# Side-chain changes in an antibody Fv against a bacterial DUF1902 domain-containing protein

This site on a bacterial DUF1902 domain-containing protein poses a mixed chemical problem. Acidic side chains lie among hydrophobic ones across strands, loops and a helix, so a binder must cover nonpolar surface while accommodating nearby charge. All structures and binding effects described here are inferred by computation, not observed.

Target sequence: MRQVTVSAFWDDEANVWVAESDDVPGLVTEAESIEKLTQKLQVLIPELIGLAGGRHELADVHLRIERHLELAV

Starting Fv: VH: EVQLQQSGPELVKPGASVKISCKASGYTLTSKRTNWVKQSHGKSLEWIGDIDRLYGETSYNQKFKARATLTVDKSSSTAYMELRSLTSEDSAVYYCVKKIPDPETGLEPIVWGTGTTVTVSS VL: DIVMTQSPASLAVSLGQRATISCRASKSVAINGINVLHWYQQKPGQPPKLLIYLATRLASGVPVRFSGSGSGTDFTLNIHPVEEEDVATYYCQHAVKPPQTFGSGTKLEIK

This is the structural model for those sequences.
């Protein structure tokens, strides 16, 4: 099983999650929610790695998520 | 259109330091890493290093590691490169480079900054 | 470090003809089947401009007369037909792992 790590971070100016990966060079995509981001990754990762066209190799995708919050305490 | 705006040209003496800024405009969305590249006299291109804007983590080309410092200011979304102990061999154009998400494809083009000319003269 | 060997150093081509520029890496520049190899065009006094990314993908706004091919270690940039505005220096670059490195450039001229 191929191992892929994707890092997602929140962009405060654009109000979206941004995803990129050292294991999938060229992947930089965004979405307003983690759910939508995951849907994009399911399409983009196979397209970039070349899993399209009837191949059925599985990839284990680890999605690391980080967001900074400023809270009044 | 995303543009990476860099600070203006620098004329400095040997032994001095220079600090160059890079800020994205147009789109607010950029990748987390800013890369820095030196171009000597309109020819060879050399990667200096990169820095991520989330953690401030850096990676340096060993050639520059002793004299270069990469930083970011999260509040202004500005990346900086400082180069110390300048010599005439540091006279070059310096670029910041980022990957910019393409909203239609989810793939990013690579965008280069406007460039900062550094001239080191005795 | 991965060494990028670019050839030729200069190339003179008649308008309307084909220009072919070669870039060879000392080690594979592929990760998970993705060739992390980019082509740039640079005109005097300007920053480099992305033409082709990931070996074969045409950057937005770049004419289809530019094309990239190759995989692993051997890559080619083709320009056909060559036009007057293509007078520039062309660079290949890998970004598969630090340090990223560049070819030495190919200066294209119209003869």
């Amino acid at each position: 099983m191929r191992q892929v790590t994707v890092s997602a971070f929140w962009d405060d100016e654009a109000n979206v999650w941004v995803a990129e990966s050292d294991d999938v060079p060229g992947l930089v995509t965004e979405a307003e929610s983690i759910e939508k981001l995951t849907q994009k990754l399911q399409v983009l990762i196979p397209e970039l790695i070349g899993l399209a066209g009837g191949r059925h190799e599985l990839a284990d995708v680890h999605l690391r998520i980080e967001r900074h919050l400023e809270l009044a305490v | 259109e995303v543009q990476l705006q860099q600070s203006g040209p620098e004329l400095v003496k040997p032994g001095a330091s220079v600090k160059i800024s890079c800020k994205a405009s147009g789109y607010t969305l950029t990748s987390k890493r800013t890369n820095w590249v030196k171009q000597s006299h309109g020819k060879s291109l050399e990667w200096i290093g990169d820095i991520d804007r989330l953690y401030g983590e850096t990676s340096y080309n060993q050639k520059f590691k002793a004299r270069a410092t990469l930083t970011v200011d999260k509040s202004s979304s500005t990346a900086y490169m400082e180069l110390r102990s300048l010599t005439s061999e540091d006279s070059a154009v310096y670029y910041c480079v980022k990957k910019i998400p393409d909203p239609e494809t989810g793939l990013e083009p690579i965008v280069w900054g406007t460039g900062t000319t550094v001239t080191v003269s005795s | 470090d991965i060494v990028m060997t670019q050839s030729p150093a200069s190339l003179a081509v008649s308008l309307g003809q084909r220009a072919t520029i070669s870039c060879r890496a000392s080690k594979s520049v592929a990760i998970n089947g993705i060739n992390v190899l980019h082509w740039y065009q640079q005109k005097p006094g300007q920053p480099p401009k992305l033409l082709i990314y990931l070996a074969t993908r045409l950057a937005s706004g770049v004419p289809v007369r530019f094309s990239g091919s190759g995989s692993g270690t051997d890559f080619t940039l083709n320009i056909h037909p060559v036009e007057e505005e293509d007078v520039a220096t062309y660079y290949c670059q890998h970004a598969v792992k630090p340090p990223q490195t560049f070819g030495s450039g190919t200066k294209l001229e119209i003869k």

Numbering is sequential along each chain. Binder residues are marked VH or VL, and each variant is compared with its parent, the best design so far.

## VH R to T at position 53

VH R53, in CDR-H2, forms a salt bridge with target D11. With threonine, the variant ranks lower. No reliable pose emerges, plausibly because a short, neutral side chain cannot replace the charge pair.

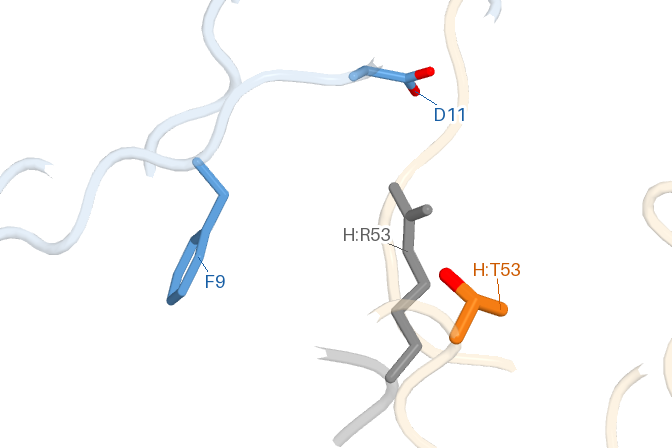
VH R to T at position 53 near target F9 and D11, with the old side chain gray, the new one orange and target residues blue. Dashes in these pictures mark polar contacts in a single prediction; the discussion ignores those that don't recur across predictions.

## VL V to I at position 36

VL V36, in CDR-L1, rests against target P25. Isoleucine here is predicted to bind more weakly. Its placement is uncertain, so crowding by the extra carbon is only a possible explanation.

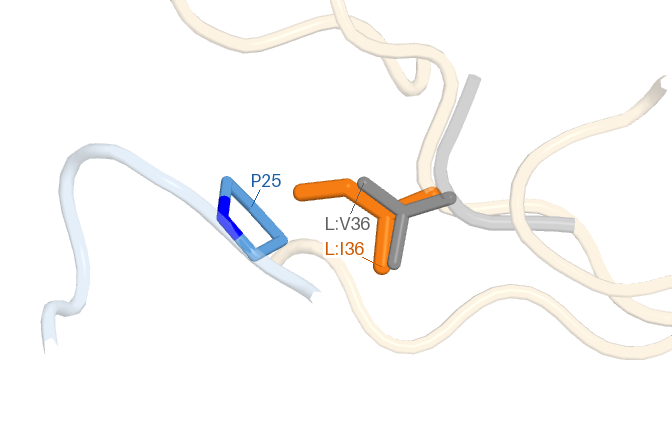
VL V to I at position 36 beside target P25.

## VH Y to S at position 55

VH Y55, in CDR-H2, packs against and hydrogen-bonds to target E66. The serine variant ranks higher and becomes the parent. VH S55 makes no persistent target contact, while VL L54 gains packing on target P25. Removing the ring may let the Fv settle differently.

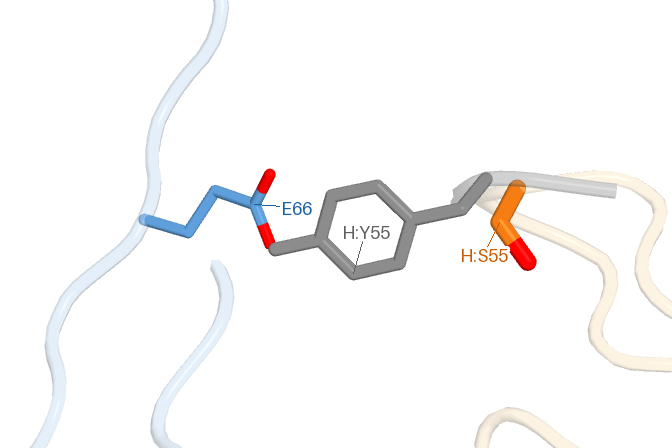
VH Y to S at position 55 near target E66.

## VH Y to H at position 27

VH Y27, in CDR-H1, grazes target E13 and A14. Histidine leaves the ranking about level, and the parent stays. The smaller ring keeps no steady contact, suggesting that these glancing interactions contribute little.

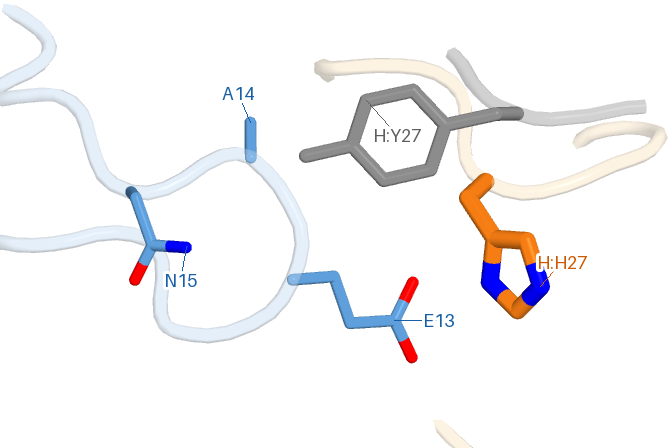
VH Y to H at position 27 near target E13, A14 and N15.

## VL I to D at position 34

VL I34, in CDR-L1, lies against target V24, P25, L48 and I49. Aspartate is predicted to bind far more weakly. The complex cannot be modelled with confidence, probably because burying a carboxylate in this hydrophobic patch strips away its water without offering a replacement partner.

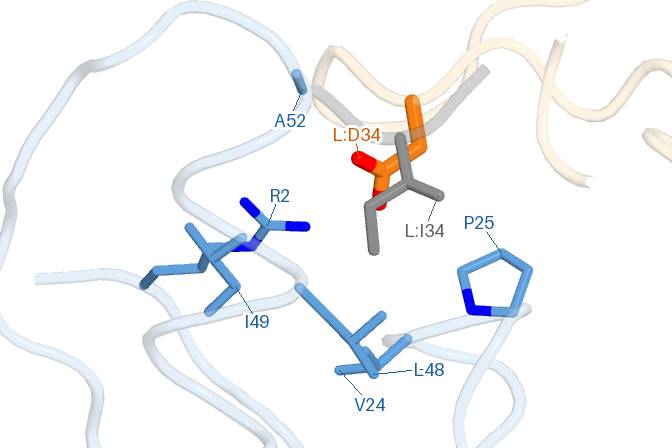
VL I to D at position 34 among target V24, P25, L48 and I49.

## VH L to V at position 54

VH L54, in CDR-H2, packs against target F9. Valine ranks about equally and is not kept. It still reaches F9, so a shorter aliphatic side chain appears sufficient.

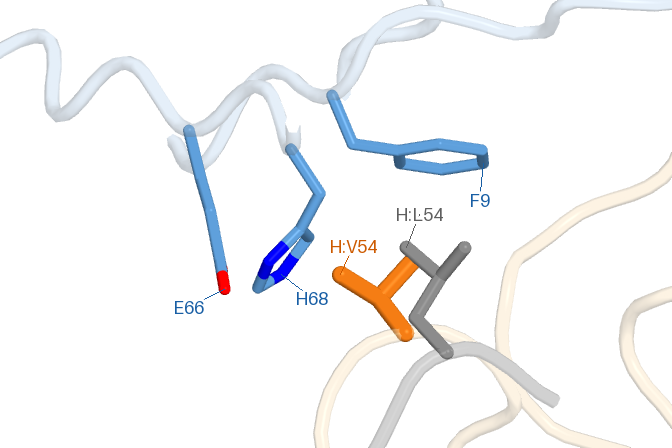
VH L to V at position 54 near target F9, E66 and H68.

## VH L to A at position 29

VH L29, in CDR-H1, presses on target D11, A14, V16, V18 and E30. The alanine variant is predicted to bind far more tightly and becomes the parent.

Alanine only brushes those residues. Meanwhile, framework VH K23 gains a salt bridge with target E13, VH P101 packs on target E30, and VL L54 shifts from target P25 to G26. Leucine may have been propping the surfaces apart, its contacts costing more than they contributed.

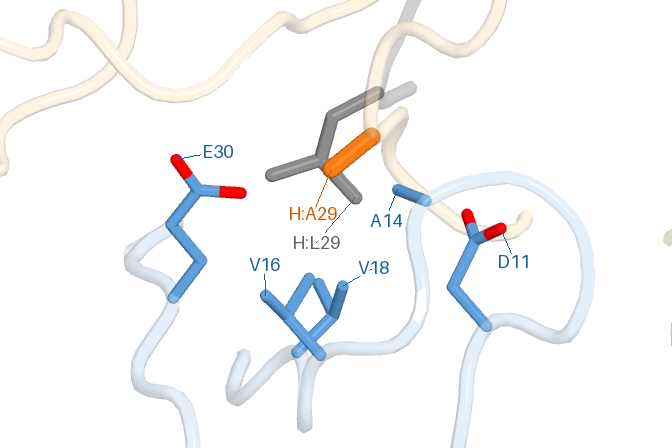
VH L to A at position 29 facing target D11, A14, V16, V18 and E30.

## VL I to L at position 31

VL I31, in CDR-L1, contacts target D23 and P25. Leucine makes little difference to the ranking and is set aside. It retains P25 but loses D23, while VL N32 gains a backbone hydrogen bond with target R2, perhaps an even exchange.

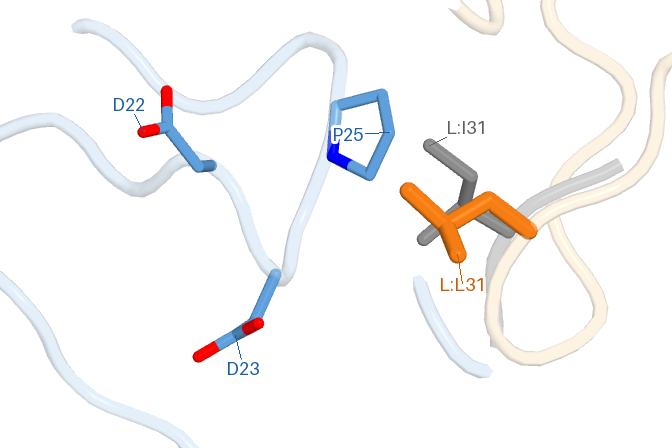
VL I to L at position 31 near target D22, D23 and P25.

## VH A to I at position 29

VH A29 lightly touches target D11, A14, V16, V18 and E30. With isoleucine, the variant ranks far lower. It packs on A14, V16 and E30, but the VH K23 salt bridge to target E13 disappears, as does VH P101 packing on target T29. As with leucine, bulk here seems to obstruct better contacts elsewhere.

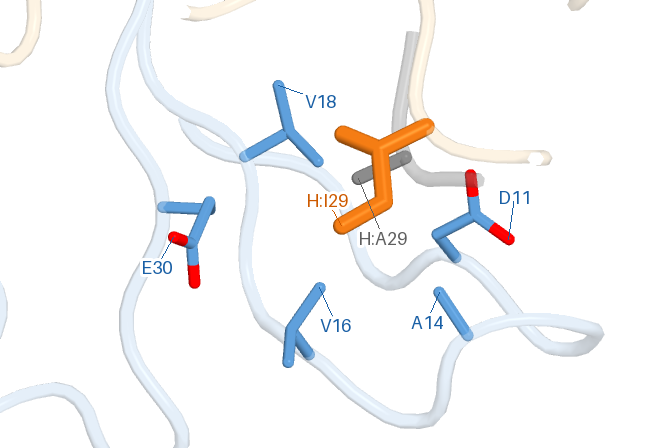
VH A to I at position 29 facing target D11, A14, V16, V18 and E30.

## VH E to Q at position 108

VH E108, in CDR-H3, lies against target V28. Predicted binding is essentially unchanged with glutamine, and the parent stands. The similarly shaped amide preserves the packing, suggesting that the charge matters little.

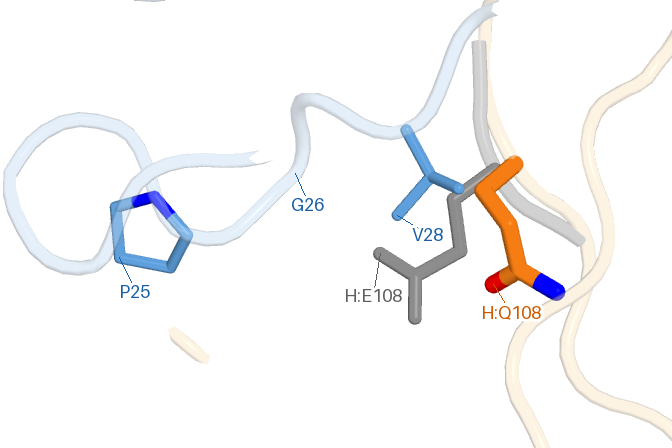
VH E to Q at position 108 near target P25, G26 and V28.

## VH L to I at position 54

VH L54 covers part of target F9. Isoleucine ranks alongside the parent and is not adopted. The F9 contact persists, apparently indifferent to where the side chain branches.

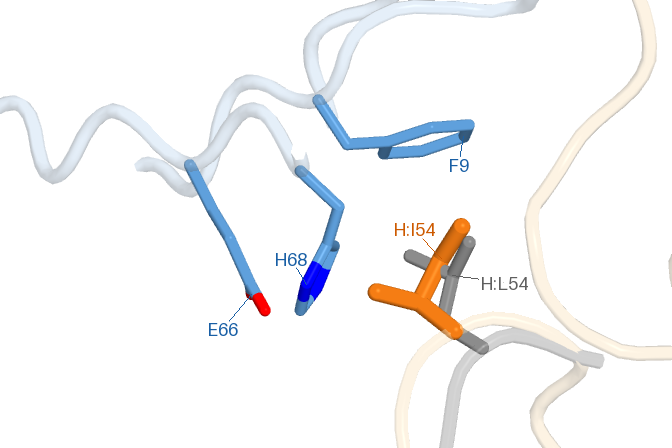
VH L to I at position 54 near target F9, E66 and H68.

## VH P to A at position 109

VH P109, in CDR-H3, has no lasting contact with the target. The alanine variant is predicted to bind more tightly and becomes the parent.

Alanine makes no steady contact either, but neighboring VH E108 gains a backbone-to-backbone hydrogen bond with target G26. VL L54 returns from G26 to P25, and VH R53 loses packing on target F9. Releasing proline's backbone constraint may let the loop align with G26.

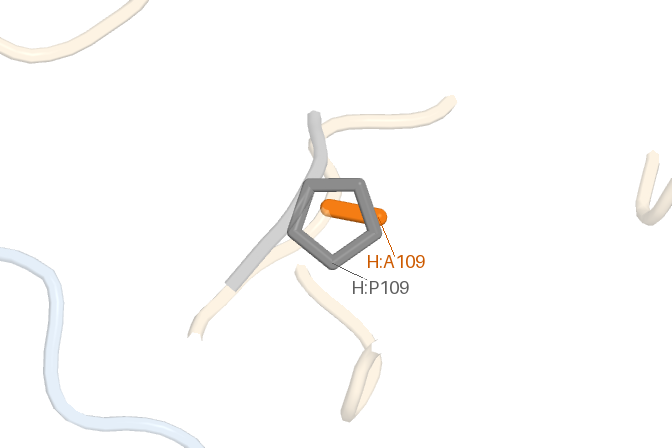
VH P to A at position 109, with no target residue close enough to draw.

## VH T to Q at position 28

VH T28, in CDR-H1, skims target D11 and A14. Glutamine ranks much like the parent, which is retained. Its contacts remain marginal, so the added reach apparently finds no partner.

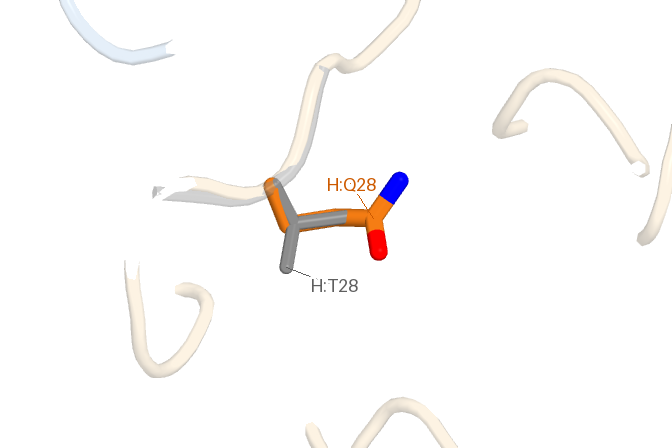
VH T to Q at position 28, with no target residue near enough to show.

## VH L to I at position 54, with VH A109

VH L54 still packs on target F9 in the current parent. Isoleucine again leaves the ranking about the same and is not kept. It maintains the contact, so this tolerance appears to survive the CDR-H3 change.

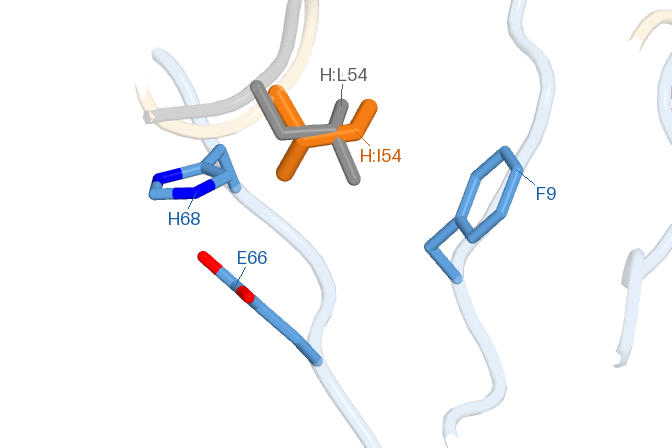
VH L to I at position 54 beside target F9, E66 and H68.

## VH T to V at position 28

VH T28 sits at the fringe of target D11 and A14. With valine, predicted binding hardly moves, and the parent stays. The contacts are just as faint, suggesting that threonine's hydroxyl is dispensable.

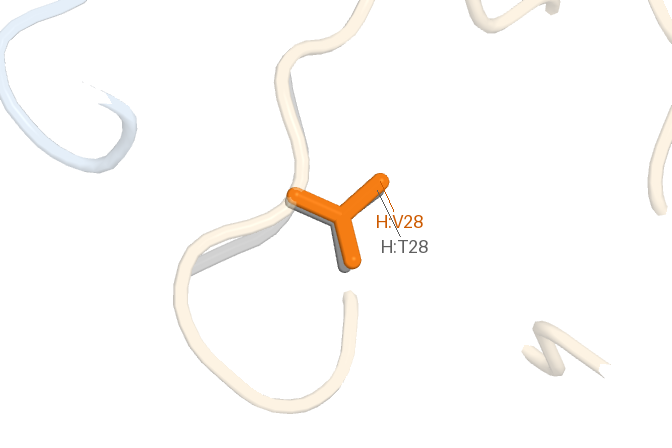
VH T to V at position 28, with no target residue within drawing range.

## VH G to L at position 106

VH G106, in CDR-H3, makes a backbone hydrogen bond with target T29. Leucine ranks about level and is not carried forward. It preserves that bond and adds packing on target L44; the contacts do not explain why this brings no gain.

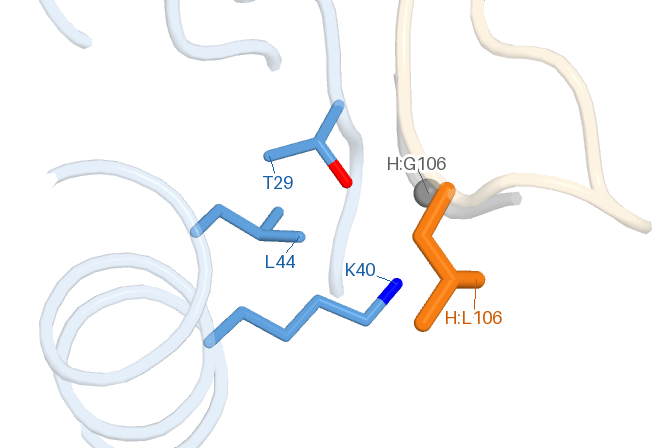
VH G to L at position 106 near target T29, K40 and L44.

## VH P to A at position 101

VH P101, in CDR-H3, rests on target V28, T29 and E30. Alanine gives a comparable ranking, leaving the parent in place. It keeps this packing, so the ring seems unnecessary. VH A29 also packs on target E30 and VH S31 hydrogen-bonds to target E20, without evident benefit.

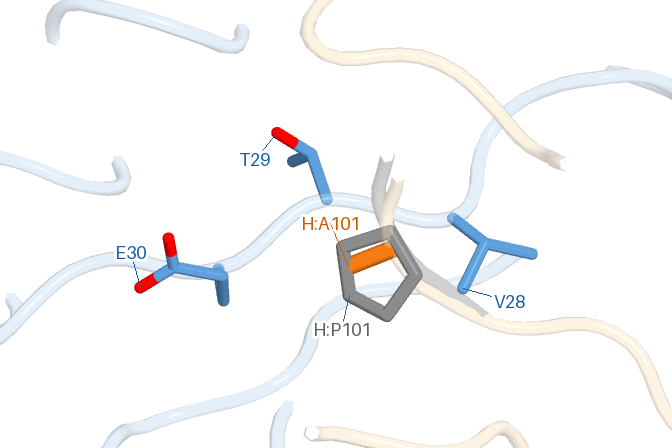
VH P to A at position 101 against target V28, T29 and E30.

## The resulting Fv and what the site favors

The best design carries three VH changes: Y to S at position 55, L to A at position 29 and P to A at position 109. It ranks far higher than the starting Fv, and its interface is confidently predicted.

Final sequence: VH: EVQLQQSGPELVKPGASVKISCKASGYTATSKRTNWVKQSHGKSLEWIGDIDRLSGETSYNQKFKARATLTVDKSSSTAYMELRSLTSEDSAVYYCVKKIPDPETGLEAIVWGTGTTVTVSS VL: DIVMTQSPASLAVSLGQRATISCRASKSVAINGINVLHWYQQKPGQPPKLLIYLATRLASGVPVRFSGSGSGTDFTLNIHPVEEEDVATYYCQHAVKPPQTFGSGTKLEIK

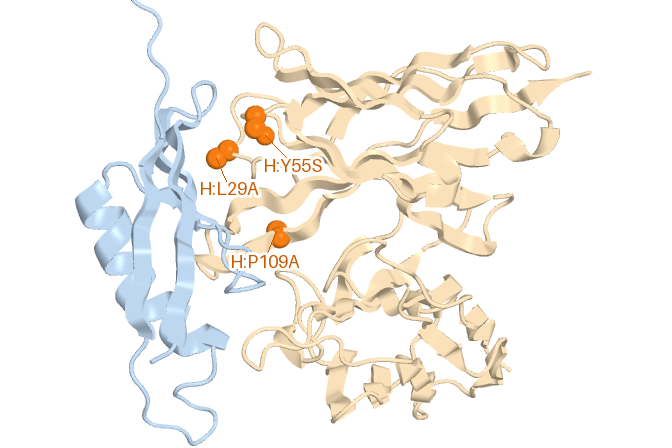
The final complex, with the target pale blue, the binder pale orange and side chains that differ from the start as orange spheres.

The predictions favor hydrophobic cover for target V24, P25, L48 and I49, centered on VL I34 and flanked by VL V36 and isoleucine or leucine at VL 31. Target F9 accepts leucine, isoleucine or valine at VH 54. CDR-H3 supplies packing on target V28 and backbone hydrogen bonds to G26 and T29, with alanine preferred over proline at VH 109.

The modelled acidic surface takes positive partners: VH R53 for target D11, VH K23 for E13 and VL R57 for E47, although only the first was tested by substitution.

Elsewhere, the predictions favor less bulk, with alanine at VH 29 and serine at VH 55. They argue against leucine or isoleucine at VH 29, aspartate at VL 34, isoleucine at VL 36 and threonine at VH 53. At this site, room for the whole interface to settle appears more valuable than extra contacts at a single position.